Minibinder edits against an Elapinae armadillo repeat protein

The target is an armadillo repeat-containing domain-containing protein from the Elapinae snakes, and the sequence used here may be a single domain of it. The binding site lies on the helices near its C-terminus and extends to the end of the chain.

Target sequence: MLFEGNERTQVQVLKVLVNLSANPAMAEHLLNSQAPPLLSLFDGYINKDVLLRVLVFATNLTKSMRHDKGSAIHNRYNEDSIFSTLSDSSLYTQKLASLLHHHDAEIKEQVAKLIMQQC

The starting design, a helical minibinder of 72 residues, is: MSKAEKLFEKLVRGFRRLGKRFKLPKKDMREIIRIIRKEFKKNLGEDADELIRRLKRRAMRLYLKKLKKASQ

Folding the sequences together gives this model.
């Protein structure tokens, strides 16, 4: 659905999502949203423009999760949410670990940043 | 314990937890921790929050450097 179009469409959608995720109120709304098949985009063979943007998107949302002190809402997020995918998914962890060995330096840097952010 | 010391120990604990979760090589983790601990001790007296943010960034860069070497 959200990520079912061709690569050009995926890039345009992700550009919008990256911009929205930089806004804390919008990031909270996104985290509450039912996850599209995001994890399919976290693969080393995915087009770099798509992969880098989905990594930046995840980075922005993870930053928002760390700064959300005014909201004690862990029970609000259901198991199908983007929040649950980024916080509790062992598949997500496995995909990030694999991407640490990506051939592209920009991808490796963004993945390392995202992982260290969880420190 | 000082504020800076509390923040640094939190950083080390977080970094170790990260290494366990992502199965990062223990040898590399120990080396990075040794390096940032040395820098921490050298810079006692700086603003604690700024020092810890700088140490976290340095740990990230050191880890990325090790990844580049591992990928040959």

Helices 1 and 3 of the binder face the site. Every structure and every effect on binding described here is computed, not measured. Each mutant is built on the template, the best design so far, and compared with it. Edits are always in the binder.

1. M60V/L64R/K68Q changes three positions on helix 3. In the template, M60 rests on target K113 and M116, L64 lies against target E109 and A112, and K68 grazes target K108. Once these edits are introduced, the predicted interaction with the target weakens greatly. The mutant has no reliable pose from which to read contacts. Shortening one hydrophobic side chain and replacing another with a charged one could both be costly, but the three edits cannot be judged separately.

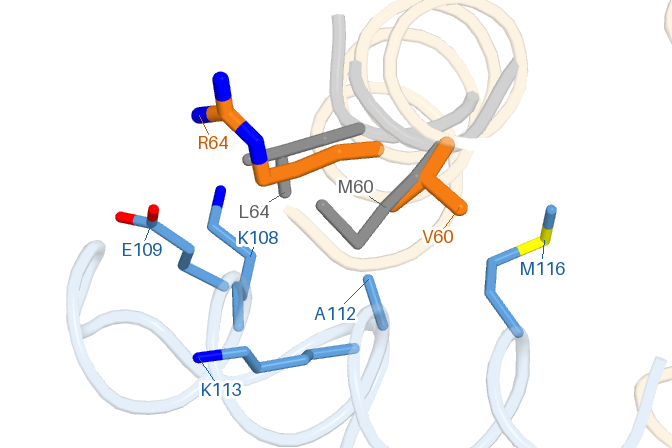
L64R and M60V laid onto the template's pose near target E109, A112, K113 and M116, with old side chains in gray, new ones in orange and target residues in blue. Dashes in these pictures mark polar contacts in a single prediction; the text counts only contacts that most of the models share.

2. F22L replaces a helix 1 ring that sits among target T93, L96, I115 and Q118. Provided F22L is present, the binder's hold on the target is expected to loosen sharply. The model cannot place this mutant with confidence. Leucine is still hydrophobic, so the likely shortfall is in size and shape: it lacks the broad, flat face with which phenylalanine spans these residues.

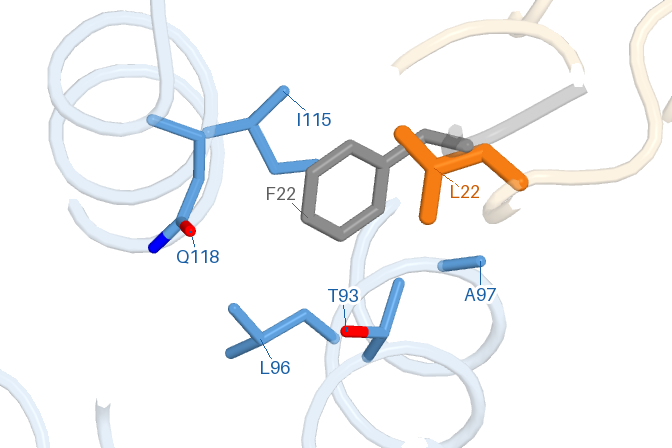
F22L with target T93, L96, I115 and Q118.

3. F15L/R21E/Y63Q involves both contact helices. F15 lies on target M116 and C119, R21 hydrogen bonds to target T93 and Q118, and Y63 leans on target L100. The predicted consequence for complex formation is a large loss, and no dependable pose emerges. Two aromatic rings disappear and a hydrogen bond donor becomes an acidic acceptor, any of which might be responsible.

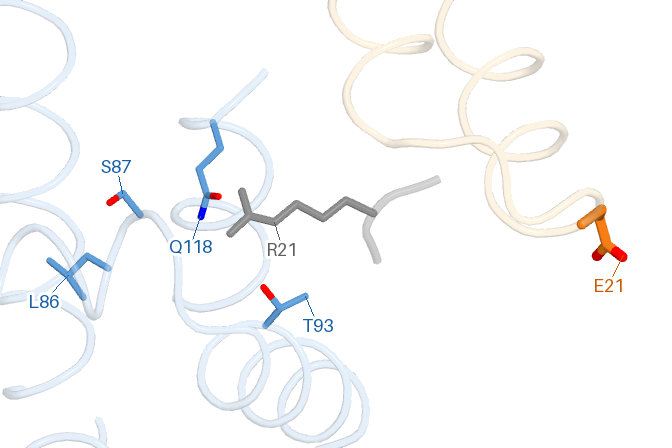
R21E laid onto the template's pose beside target L86, S87, T93 and Q118.

4. L18F puts a ring on helix 1 where leucine nestles against target I115, M116 and Q118. Once L18F is introduced, the modelled interaction weakens, and the binder's position becomes uncertain. A plausible reading is that the space against this target helix suits a medium aliphatic side chain and is too tight for phenylalanine.

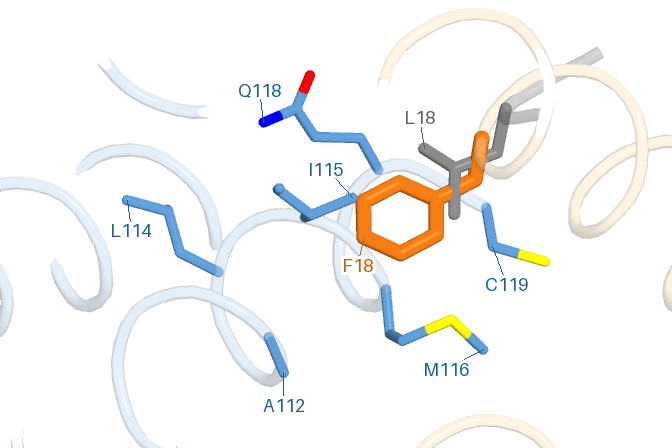
L18F laid onto the template's pose next to target I115, M116, Q118 and C119.

5. L64Y edits, on its own, the helix 3 leucine that touches target E109 and A112. With L64Y present, the binder's hold is predicted to loosen greatly. No trustworthy pose is found. The small target A112 probably lets the two helices approach closely, leaving little room for a long, rigid ring with a polar tip.

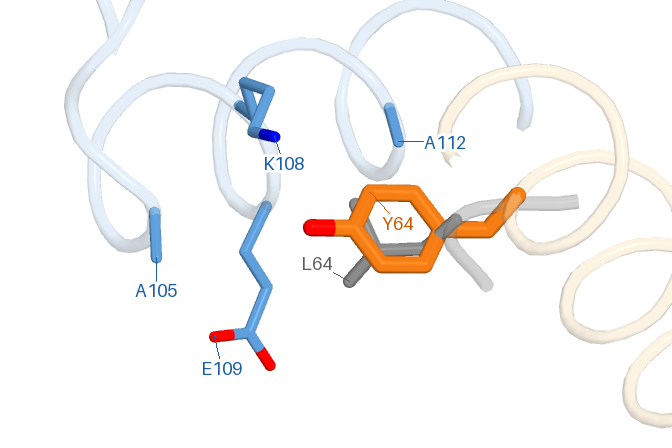
L64Y with target K108, E109 and A112.

6. G14E adds an acidic side chain on helix 1, where glycine only brushes target C119. The computed consequence for complex formation is a loss, with no well-defined pose. C119 ends the target chain, so glutamate may crowd it or bring a negative charge close to its terminal carboxylate.

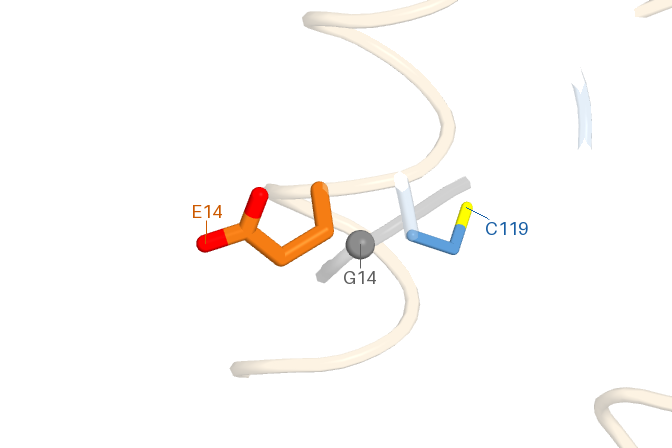
G14E beside target C119.

7. K68A trims the helix 3 lysine that makes glancing contact with target K108. Once K68A is introduced, the predicted interaction strengthens, and this mutant becomes the template. The binder shifts on the target, with A68 settling on target L100 and forming a backbone hydrogen bond to target H101. Binder R21 exchanges its hydrogen bond to target T93 for one to the backbone of L86, and now lies along S87 and T93. Binder M60 and L64 leave target K113 and E109, respectively. Removing a long, positive side chain from beside a target lysine probably frees helix 3 to seat itself on the hydrophobic L100.

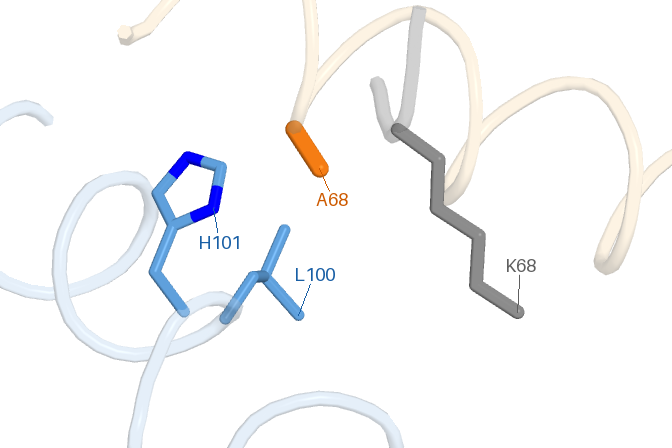
K68A with target L100 and H101, the old binder laid onto the new pose.

8. K10R swaps one basic residue for another at a helix 1 position that has no lasting contact with the target. Provided K10R is present, the binder's hold is expected to stay about the same, and the edit is not kept. Arginine finds no steady partner either, as one would expect of a conservative change outside the interface.

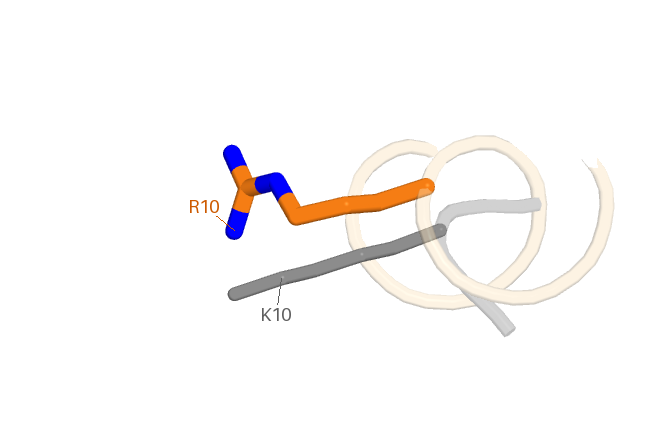
K10R, with no target residue close enough to be drawn.

9. G14S/L44A/Y63F combines three scattered edits. G14 skims target C119, L44 is in a loop without steady target contact, and Y63, in the shifted pose, only grazes target I115 and M116. The predicted consequence for complex formation is a large gain, and all three edits pass into the template. S14 still only skims C119, A44 stays off the target, and F63 lightly touches I115. Binder M60 gains contact with target C119, while binder F15 and L18 lose M116 and binder L67 loses I115. These contacts do not explain so large a gain. Serine may steady helix 1 better than glycine, and a ring without a hydroxyl may suit the nonpolar surroundings, but no single edit can be credited.

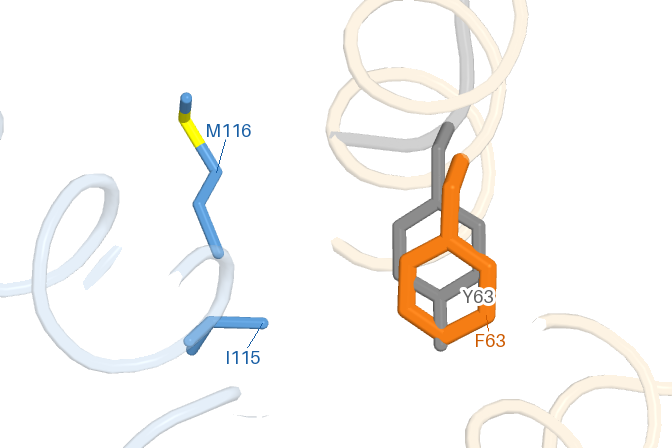
Y63F with target I115 and M116.

10. S14A removes the hydroxyl from the serine at the edge of target C119. Once S14A is introduced, the modelled interaction persists essentially unaltered, so the template keeps S14. Alanine makes the same faint contact. The hydroxyl therefore seems dispensable, and together with G14E this suggests that a small, uncharged residue is what suits the position.

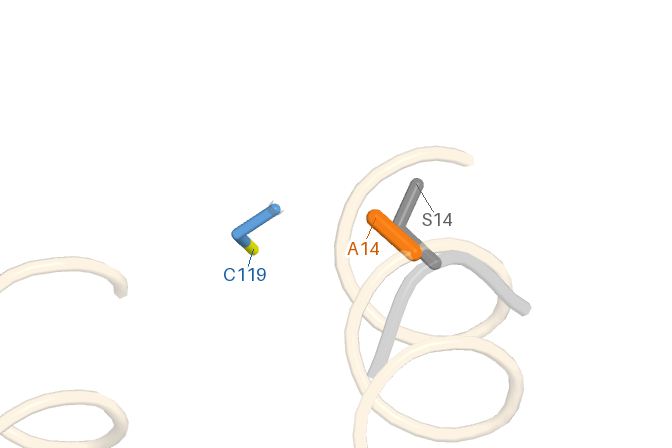
S14A beside target C119.

11. L64V shortens a leucine that now sits among target L100, A112, I115 and M116. Provided L64V is present, the binder's hold is predicted to loosen. Valine keeps L100 and M116 but loses A112 and I115. Binder F63 gains packing on target I115, but binder L18 loses target C119, and binder K56 comes near the like-charged target R66. Valine appears too short to fill this hydrophobic patch, whereas tyrosine, tried in the earlier pose, was probably too bulky.

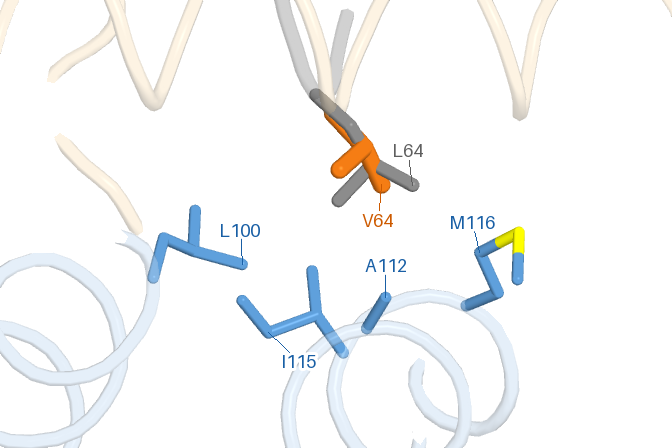
L64V with target L100, A112, I115 and M116.

12. R21N replaces an arginine that lies along target S87 and T93 and hydrogen bonds to Q118 and to the backbone of L86 and S87. Its own backbone also bonds to T93. The computed consequence for complex formation is a loss. N21 retains only a slight touch on T93. Asparagine can donate hydrogen bonds too, but it presumably lacks the reach and the multiple donors needed to bridge these separate parts of the target.

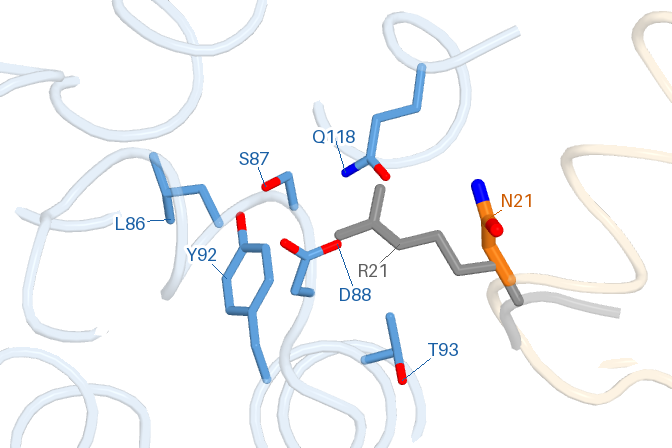
R21N with target L86, S87, T93 and Q118.

13. S14N/L18I/L64R alters three residues facing the site. S14 is at the fringe of target C119, L18 rests on target Q118 and C119, and L64 fills the patch formed by target L100, A112, I115 and M116. Once these edits are introduced, the predicted interaction weakens greatly, and the pose can no longer be trusted. Burying arginine in a hydrophobic patch is a natural suspect, and L64R was also part of mutant 1, but neither mutant isolates it.

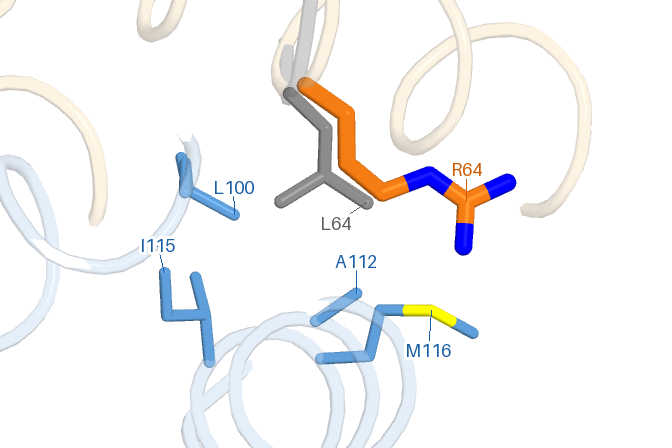
L64R laid onto the template's pose among target L100, A112, I115 and M116.

14. L67M puts a longer, unbranched side chain on helix 3 where leucine lies on target A97 and L100. With L67M present, the binder's hold is expected to loosen sharply. Methionine only skims A97, L100 and H101. Other contacts go as well: binder L18 loses target C119, L64 loses M116, and A68 loses L100. Binder K56 again approaches target R66. The compact, branched shape of leucine seems to seat this end of the helix in a way that flexible methionine does not.

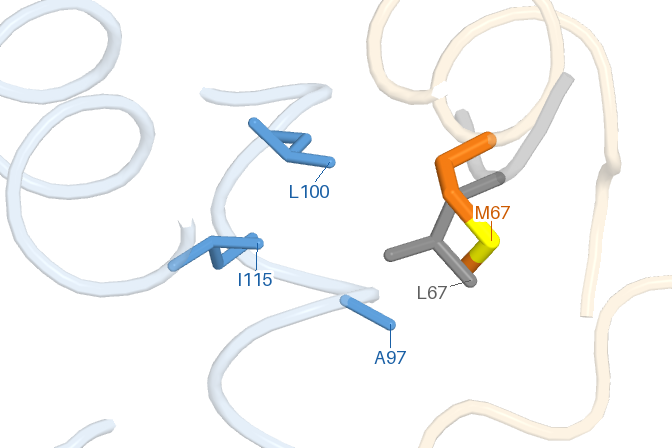
L67M with target A97, L100 and I115.

15. F22Y adds a hydroxyl to the ring lying among target T93, L96, I115 and Q118. The predicted consequence for complex formation is a gain, and this mutant becomes the template. Y22 gives up L96, stays against T93, I115 and Q118, and adds a hydrogen bond to Q118. Binder S14 now sits against target C119 and binder F63 against M116, while binder R21 loses its bond to the S87 backbone and binder M60 leaves C119. Tyrosine probably suits this partly polar pocket because it keeps the ring that leucine lacked and offers the glutamine a partner.

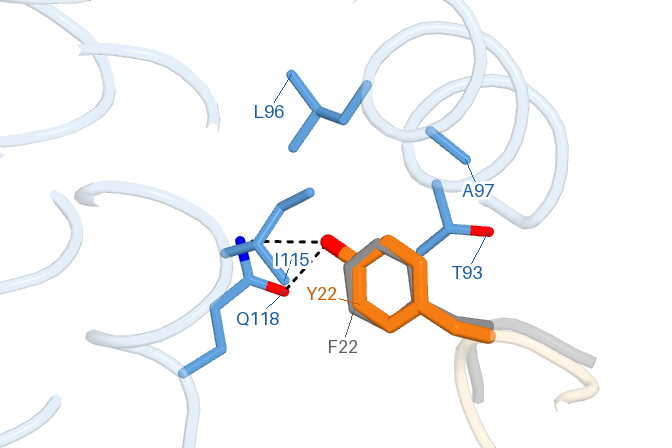
F22Y with target T93, L96, I115 and Q118.

16. F63P places proline within helix 3, where phenylalanine rests on target M116. Once F63P is introduced, the modelled interaction weakens greatly, and the binder has no convincing placement. Besides removing the ring, proline lacks the amide hydrogen that a helix needs, so it probably distorts the segment carrying binder L64, L67 and A68.

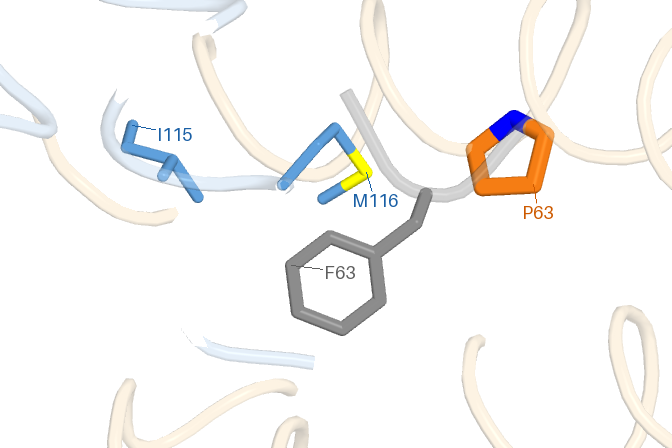
F63P laid onto the template's pose near target I115 and M116.

17. L18I moves the branch point of the helix 1 leucine that touches target Q118 and C119. Provided L18I is present, the binder's hold is predicted to remain about the same, and the template keeps L18. Isoleucine preserves both contacts and adds target I115, while binder F15 regains target M116, with no clear net benefit. Either medium aliphatic residue seems to fit here, which also makes L18I an unlikely sole cause of the loss in mutant 13.

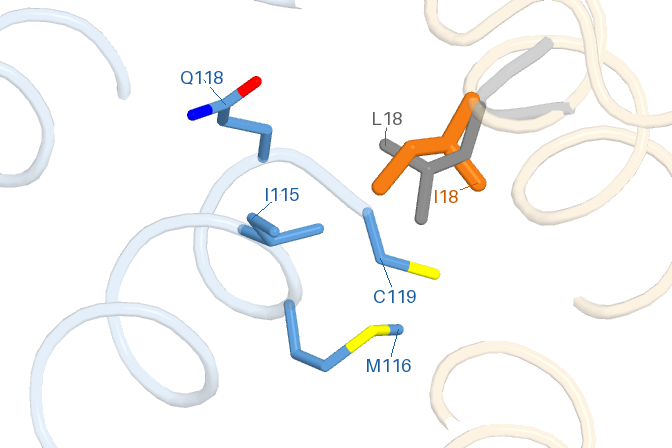
L18I with target I115, M116, Q118 and C119.

18. F15M/L18T/F63Y changes three residues around the target's C-terminus. F15 lies on target C119, L18 on Q118 and C119, and F63 on M116. The computed consequence for complex formation is a large loss, with no reliable pose. Losing a ring at 15, putting a smaller polar residue at 18 and restoring the hydroxyl at 63 could each erode hydrophobic packing, but their shares are unknown.

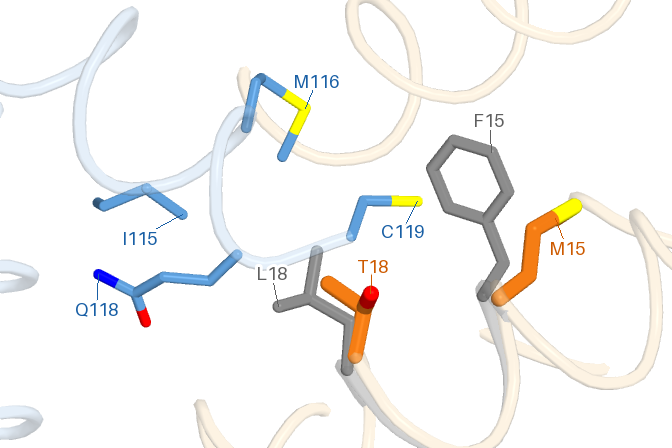
L18T and F15M laid onto the template's pose near target I115, M116, Q118 and C119.

The best design overall is mutant 15, which carries G14S/F22Y/L44A/Y63F/K68A relative to the start. It is predicted to bind far better than the starting design, and its interface is modelled with confidence.

Final sequence: MSKAEKLFEKLVRSFRRLGKRYKLPKKDMREIIRIIRKEFKKNAGEDADELIRRLKRRAMRLFLKKLAKASQ

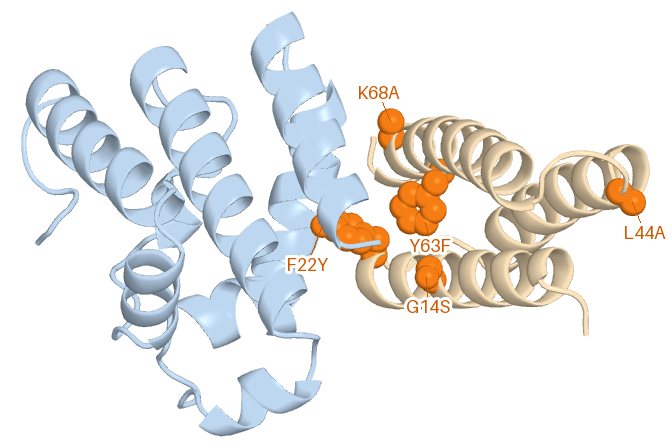
The whole final complex, with the target in pale blue, the binder in pale orange and the side chains that differ from the start as orange spheres.

The predictions favor a binder that covers the target's hydrophobic L100, A112, I115 and M116 with helix 3. This calls for leucine at binder positions 64 and 67 and a small residue, alanine, at 68, next to target L100 and H101. Binder M60 and F63 add cover over M116, although their individual worth is less well established. At the end of the helix, binder S71 hydrogen bonds to the backbone of target A97, and binder Q72 rests on H101.

On helix 1, the predictions favor arginine at 21, reaching the target L86 backbone and Q118, and an aromatic ring at 22, preferably tyrosine with its hydrogen bond to Q118. Around target C119, they favor leucine or isoleucine at 18 and serine or alanine at 14, alongside F15, which was never edited alone. The choices to avoid, by the same predictions, are glutamate at 14, phenylalanine at 18, a short side chain at 21, loss of the ring at 22, proline at 63, valine or tyrosine (and probably arginine) at 64, methionine at 67 and lysine at 68.